The target is the tRNA-i(6)A37 modification enzyme MiaB from Cyanophyceae, possibly a single domain of it.

Target sequence: MKAAERSPRYFGRFEEVLVEGENPRDPSQVMGRTRGNRLTFFTGNLAELKGKVVKVKVTEVRPFSLTGEAVELCVSR

Starting nanobody, numbered sequentially like the target: QVQLQESGGGLVQAGGSLRLSCAASERTDSIIAVGWFRQAPGREREFLAQIILYDGSTYYAESVKDRTTISRDNAKNTVYLEMNNLNADDTGIYFCAADVYDPREPGGFVDYWGQGTQVTVSS

Predicted structure:
């Protein structure tokens, strides 16, 4: 993390999401799980992202799942 | 609108088992995941298990995974929770919930919750 990226005021809730599949009703959405095992949906291409860890800014929190926006691809973790 | 109805709760002896059912009012491919939570008096709601309906994959809370199974019967639009070797700490209200795709909602999803079913474990 670069020093500018460590400013707490500018980070929303960010989660690392291992992409496992796509929303079958909307294939433009991929889905995966955070390290806390929360089901998370965000716009993306499954063929590019399956098996990858993506940093996701959370935009909607539900008791069961999350929705977010991809901000960067994380190196294999 | 999806309505969820739990059944199978009640009084159970310690060391016994429960099998709860969560029936959905209609079959729809928009139900992406179904899971179970519970809440003991004075405690926060606790995740137990979840099943992803399109591929059948399952996930369990670590605290209960050794004695818990979530499963589905697509023909009946029903998801089941089985838990064995019950003890007093398992007493509480058990809820099923569904994560439903709806592009009209903020975030693209809406949660539906059952009313809950009481499970009471006696010694």
């Amino acid at each position: 993390m670069k020093a500018a990226e460590r400013s707490p005021r500018y980070f929303g809730r960010f989660e690392e999401v291992l992409v496992e599949g796509e929303n079958p009703r909307d294939p433009s959405q991929v889905m995966g799980r955070t390290r806390g095992n929360r089901l998370t949906f965000f716009t993306g291409n499954l063929a590019e992202l399956k098996g990858k860890v993506v940093k996701v800014k959370v935009t909607e929190v539900r008791p069961f799942s999350l929705t977010g926006e991809a901000v960067e691809l994380c190196v294999s973790r | 609108q999806v309505q969820l109805q739990e059944s199978g709760g009640g009084l159970v002896q310690a060391g016994g088992s429960l099998r709860l059912s969560c029936a959905a009012s209609e079959r729809t491919d928009s139900i992406i995941a179904v899971g179970w939570f519970r809440q003991a008096p004075g405690r926060e709601r606790e995740f137990l298990a979840q099943i992803i309906l399109y591929d059948g994959s399952t996930y369990y809370a670590e605290s209960v995974k050794d004695r818990t199974t979530i499963s589905r019967d697509n023909a009946k639009n029903t998801v089941y929770l089985e838990m064995n070797n019950l003890n007093a700490d398992d007493t509480g209200i058990y809820f099923c919930a569904a994560d439903v795709y709806d592009p009209r909602e903020p975030g693209g999803f809406v949660d539906y919750w059952g009313q809950g079913t009481q499970v009471t474990v006696s010694s």

All structures and effects on binding here are a model's predictions, not measurements.

## Mutant 1: Y101F

With Y101F in place, predicted binding was about the same as for the parent, the starting design. Tyr101 in CDR3 had lain against the target's Asn23, Arg25 and Asp26, hydrogen bonding to Asp26. Phenylalanine kept only the Arg25 and Asp26 packing, and the binder's Gln50 lost its bond to target Arg33. The hydroxyl seemed dispensable here, but the swap was not kept.

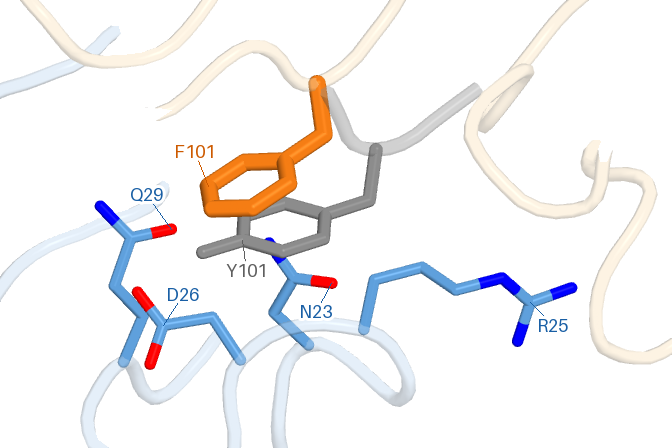
Y101F beside target Asn23, Arg25, Asp26 and Gln29, with the old side chain gray, the new one orange and the target's residues blue. Only one of the repeated predictions is pictured each time, with dashes for its possible hydrogen bonds; the text counts only contacts that most of the models share.

## Mutant 2: Y59F

The model placed Y59F level with the parent. Tyr59 in CDR2 had touched the target's Arg33 and Asn37, while phenylalanine reached only Arg33. The Asn37 contact apparently counted for little, and the parent stayed.

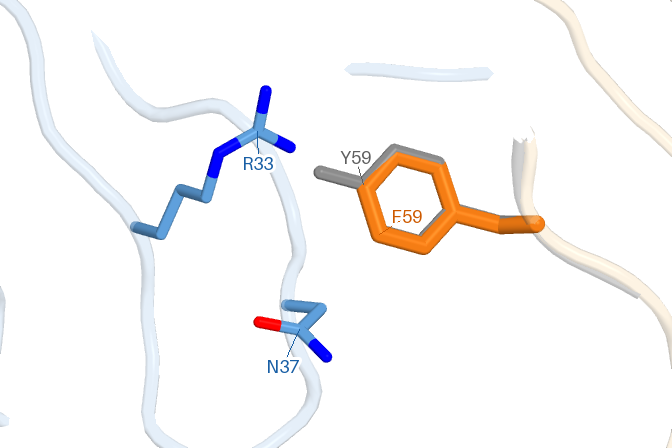
Y59F near target Arg33 and Asn37, with the old binder laid onto the new pose.

## Mutant 3: A33Y, Y54H

The A33Y, Y54H mutant was predicted to perform worse than the parent. Ala33 in CDR1 had grazed the target's Leu39 and Phe64, and Tyr54 in CDR2 had rested on target Pro24 and Met31. The mutant could not be placed reliably, so crowding by the much larger Tyr33 remained only a possibility.

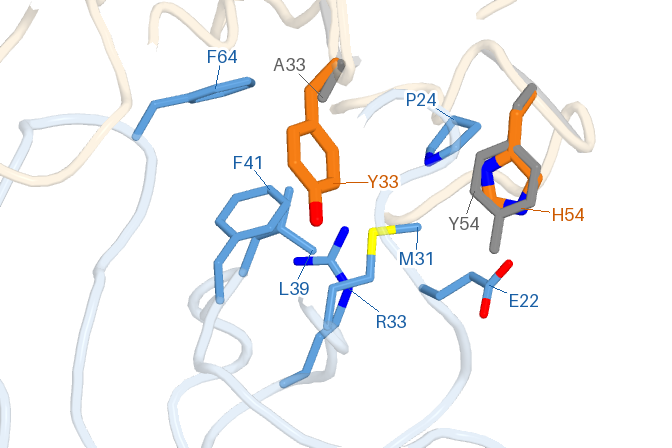
A33Y and Y54H laid onto the parent's pose, near target Pro24, Met31, Leu39 and Phe64.

## Mutant 4: G35K, Y59H, F109L

Our model estimated that G35K, Y59H and F109L together diminished binding. The binder's Gly35 (CDR1) had just reached target Phe64, Tyr59 had met Arg33 and Asn37, and Phe109 (CDR3) had covered Phe41 and Arg62. No dependable pose emerged. A long, charged lysine may have fitted poorly beside Phe64, but the swaps could not be separated.

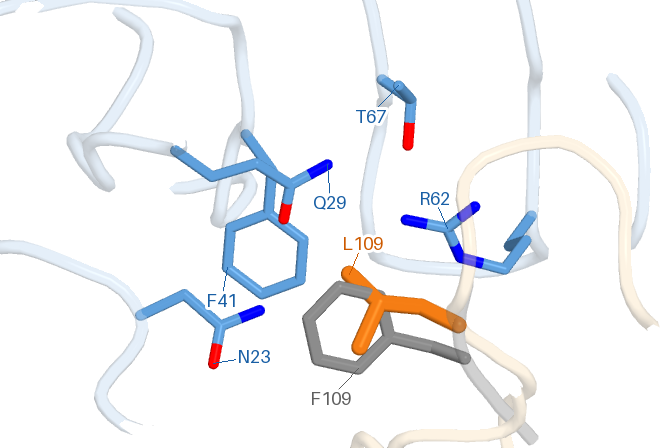
F109L near target Phe41, Arg62 and Thr67.

## Mutant 5: S30A, A33Y, I52V

As a result of S30A, A33Y and I52V, predicted affinity decreased, and the binding mode became uncertain. Alanine could not repeat the hydrogen bond from Ser30 in CDR1 to target Arg25, and valine offered target Leu39 less surface than Ile52 in CDR2 had. A33Y had now appeared in two weaker mutants, though never alone.

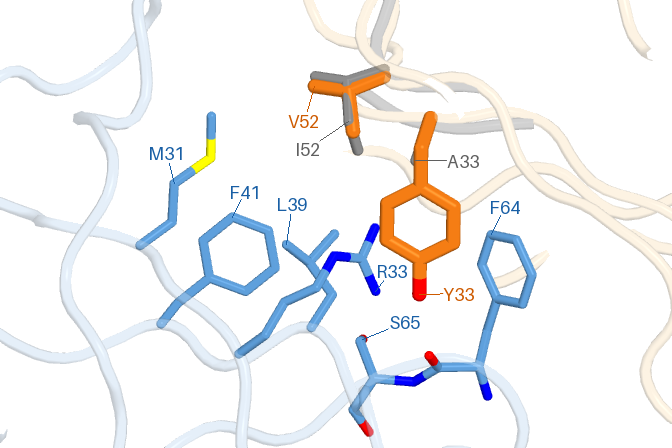
A33Y and I52V laid onto the parent's pose, near target Leu39, Phe41 and Phe64.

## Mutant 6: T28F, D99Y

With T28F and D99Y in place, modelled binding was weaker than for the parent. Thr28 in CDR1 had no consistent contact. Asp99 in CDR3 had formed a salt bridge with target Arg62, hydrogen bonded to Ser65 and touched Phe64. Tyrosine removed that charge and added bulk, but without a trustworthy pose the cause stayed open.

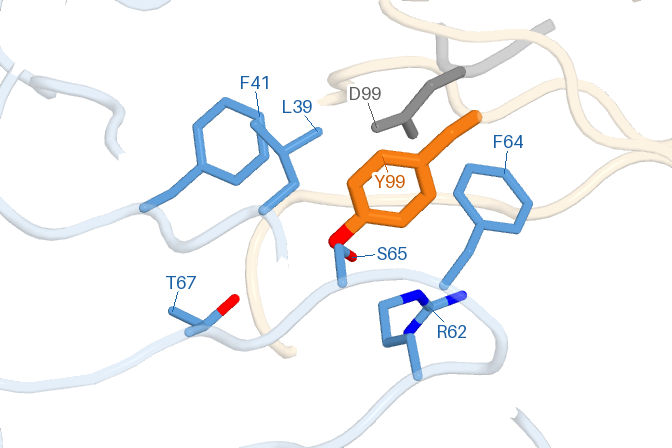
D99Y near target Arg62, Phe64 and Ser65.

## Mutant 7: I52Y, D99L, F109Y

The prediction put the combination of I52Y, D99L and F109Y above the parent, and it became the new parent. Where Ile52 had touched only target Leu39, Tyr52 spanned Met31, Leu39 and Phe41 and hydrogen bonded to the Glu22 backbone. Leu99 gave up the aspartate's polar bonds and nestled against target Phe41 and Phe64. Tyr109 kept the Phe41 and Arg62 packing, reached Thr67, and added hydrogen bonds to target Asn23 and Gln29 and a backbone bond with Arg62.

Elsewhere, the binder's Asp111 took over the salt bridge to Arg62, and its Ser57 replaced Gln50 in bonding to Arg33. Fuller coverage of the hydrophobic patch, with polar partners at its rim, plausibly explained the gain, though no single swap could be credited.

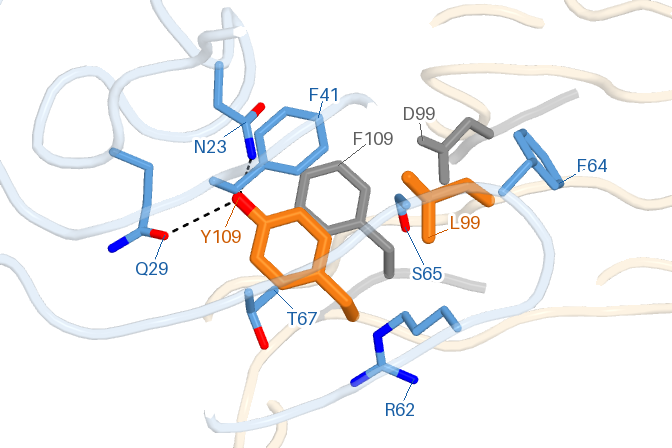
F109Y and D99L among target Asn23, Gln29, Phe41, Arg62 and Phe64.

## Mutant 8: Y52D, Y54M, D111F

The Y52D, Y54M, D111F mutant was expected to perform far worse than the parent, and its placement was unresolved. It put a charge where Tyr52 had covered the target's Met31, Leu39 and Phe41, replaced the ring on target Pro24, and removed the CDR3 carboxylate paired with target Arg62. Any of these could have contributed.

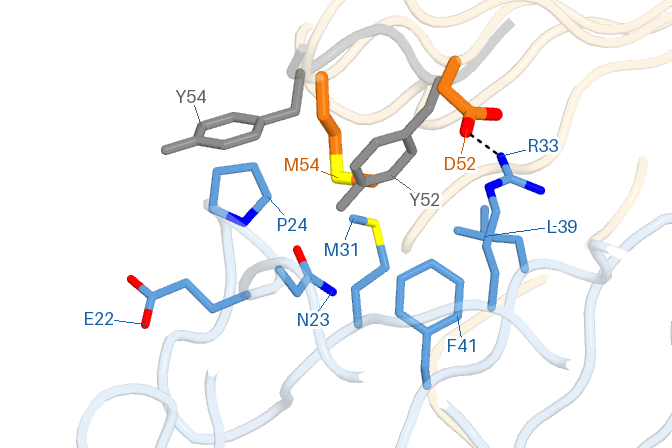
Y52D and Y54M near target Glu22, Pro24, Met31, Leu39 and Phe41.

## Mutant 9: Y101L, P103I

Our model estimated that Y101L with P103I sharply diminished binding, and it found no convincing pose. Tyr101 had lain along the target's Asn23, Arg25 and Asp26, while Pro103 in CDR3 had no lasting contact. Since phenylalanine had been tolerated at 101, losing the ring may have mattered, or the proline may have been shaping the loop.

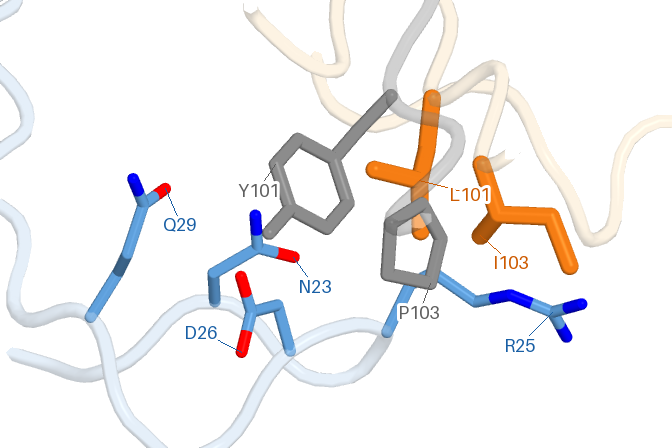
Y101L and P103I with target Asn23, Arg25, Asp26 and Gln29.

## Mutant 10: Q50Y

As a result of Q50Y, computed affinity increased greatly, and the swap was carried forward. Gln50 in CDR2 had been resting on the target's Leu39 and Phe64. Tyrosine kept both contacts and added hydrogen bonds to target Arg33 and the Asn37 backbone. The binder's Asp29 also gained a salt bridge to target Arg25. A rigid ring tipped with a hydroxyl seemed well matched to a spot where hydrophobic surface bordered polar groups.

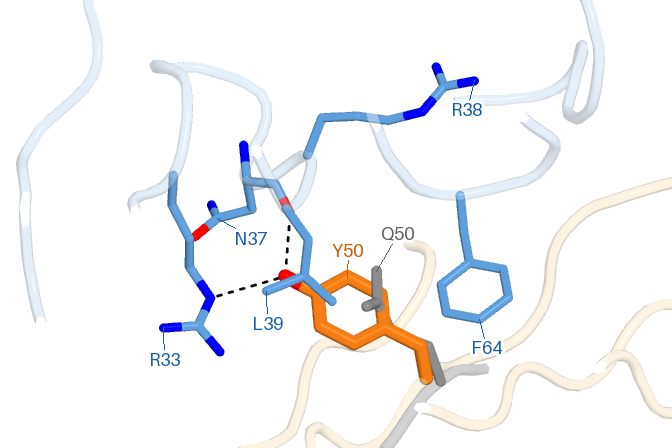
Q50Y among target Arg33, Asn37, Leu39 and Phe64.

## Mutant 11: L99G

With L99G in place, predicted binding was far weaker than for the parent. Leu99 had packed against the target's Phe41 and Phe64, whereas glycine only brushed Phe64. The binder shifted: its Tyr52 found new backbone bonds, but the Asp29 salt bridge, the Tyr50 bond to target Arg33 and Phe47's contact with target Phe64 disappeared. The leucine probably filled a space that held the binder in register.

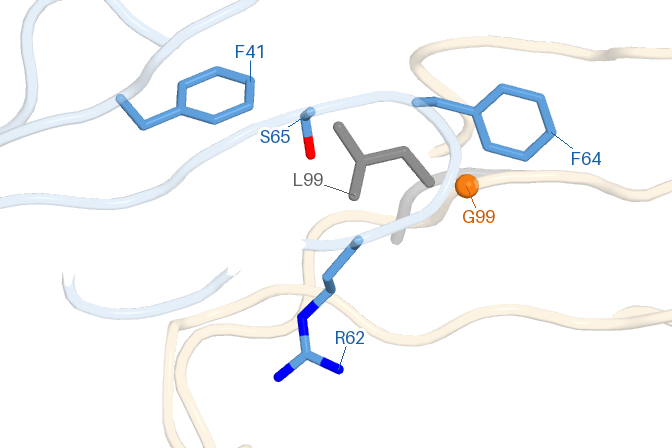
L99G near target Phe41, Arg62, Phe64 and Ser65.

## Mutant 12: Y50Q, Y109P

Y50Q with Y109P fell far below the parent in the prediction, with no clear docking position. Reverting the binder's Tyr50 undid the previous gain. Proline also lacked the ring and hydroxyl that Tyr109 had presented to target Phe41, Arg62, Asn23 and Gln29, and it may have distorted CDR3.

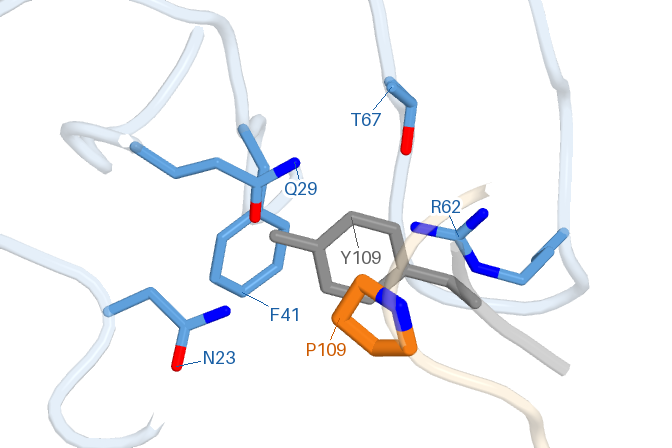
Y109P near target Asn23, Gln29, Phe41 and Arg62.

## Mutant 13: S30Y, Y54S

The S30Y, Y54S mutant was predicted to outperform the parent and replaced it. The binder's Ser30 had by then only skimmed target Arg25, and Tyr30 packed against it, as aromatic rings often do with arginine. Ser54 still touched target Pro24, which the binder's Ile32 now also contacted. A ring thus seemed unnecessary at 54, although the gain belonged to the pair.

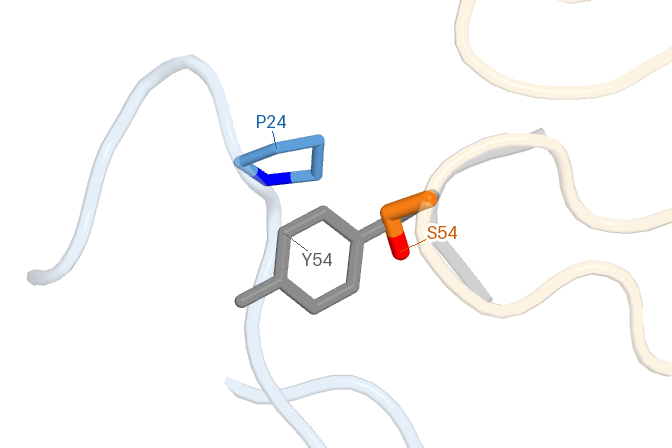
Y54S beside target Pro24.

## Mutant 14: D29Y, Y109S

Our model estimated that D29Y with Y109S greatly diminished binding. Asp29 in CDR1 had held target Arg25 through a salt bridge and a backbone hydrogen bond, while Tyr29 made no stable contact. Of Tyr109's contacts, Ser109 retained only the backbone bond with target Arg62. The binder moved, with its Ala33 and Phe47 leaving target Phe64 and its Phe37 leaving Pro63. Weakening two anchors at once probably unseated it.

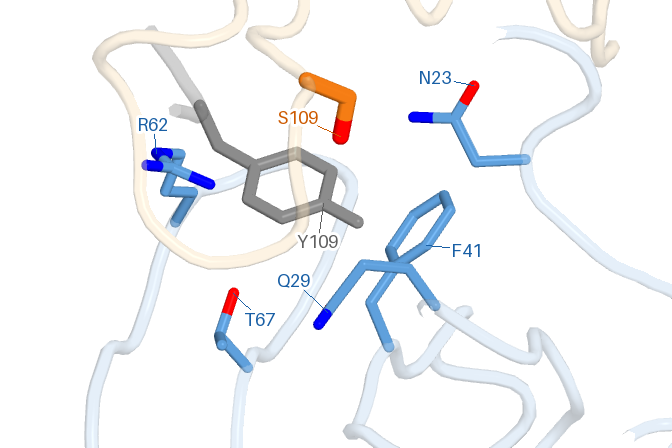
Y109S near target Asn23, Gln29, Phe41, Arg62 and Thr67.

## Mutant 15: Y52S, Y101R

As a result of Y52S and Y101R, predicted affinity dropped steeply, and the pose could not be established. Serine was presumably too short to cover target Met31, Leu39 and Phe41 as Tyr52 had. Arginine at 101 might have paired with target Asp26 but also risked repulsion from Arg25. Neither explanation was tested alone.

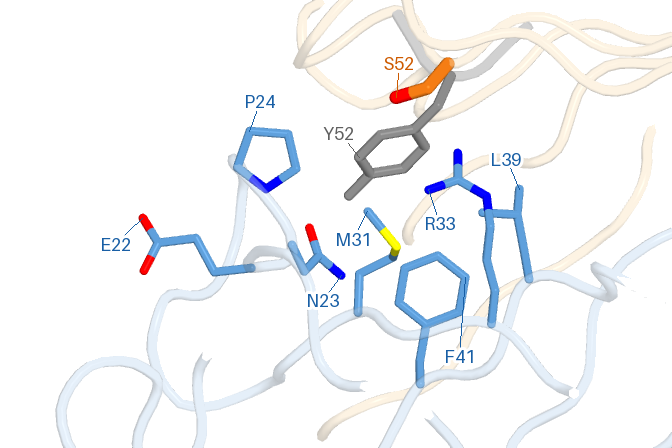
Y52S laid onto the parent's pose, near target Glu22, Met31, Leu39 and Phe41.

## Mutant 16: Y109L

With Y109L in place, computed binding was weaker than for the parent. Leucine still packed on the target's Phe41 and Arg62 but lost Tyr109's hydrogen bonds and its Thr67 contact. The binder's Tyr101 also lost its contact with target Asn23 and its bond to Asp26. Hydrophobic bulk alone apparently did only part of the tyrosine's job.

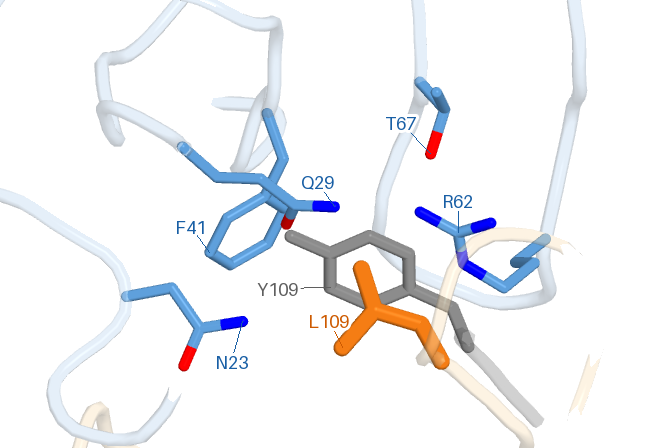
Y109L among target Asn23, Gln29, Phe41, Arg62 and Thr67.

## The final design

Mutant 13 was the best overall, carrying S30Y, Q50Y, I52Y, Y54S, D99L and F109Y. It was predicted to bind far better than the starting design, with a confidently modelled interface.

Final sequence: QVQLQESGGGLVQAGGSLRLSCAASERTDYIIAVGWFRQAPGREREFLAYIYLSDGSTYYAESVKDRTTISRDNAKNTVYLEMNNLNADDTGIYFCAALVYDPREPGGYVDYWGQGTQVTVSS

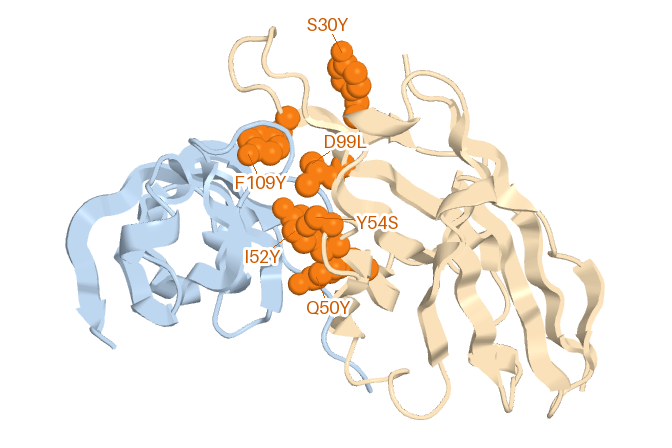
The final complex, with the target pale blue, the binder pale orange and side chains that differ from the start as orange spheres.

## What the target wants

The predictions favored covering the target's Met31, Leu39, Phe41 and Phe64 while hydrogen bonding around that patch. Tyrosines at binder positions 50, 52 and 109 did both, and Leu99 supplied nonpolar bulk against the two phenylalanines. Single swaps supported 50, 99 and 109, whereas the evidence for 52 came from combinations.

The modelled interface also paired binder Asp29 and Tyr30 with target Arg25, and binder Asp111 with target Arg62. Framework Phe37, Phe47 and Trp113 lay against the target's Pro63–Phe64 loop. Binder positions 59 and 101 accepted either tyrosine or phenylalanine in the starting design, and 54 could be small.

The predictions disfavored glycine at binder position 99, and glutamine at 50 or leucine at 109 in place of tyrosine. Less certainly, since these swaps came only in combinations, they argued against large side chains at 33 or 35, small polar ones at 52, losing the ring at 101, and removing the aspartates at 29 and 111.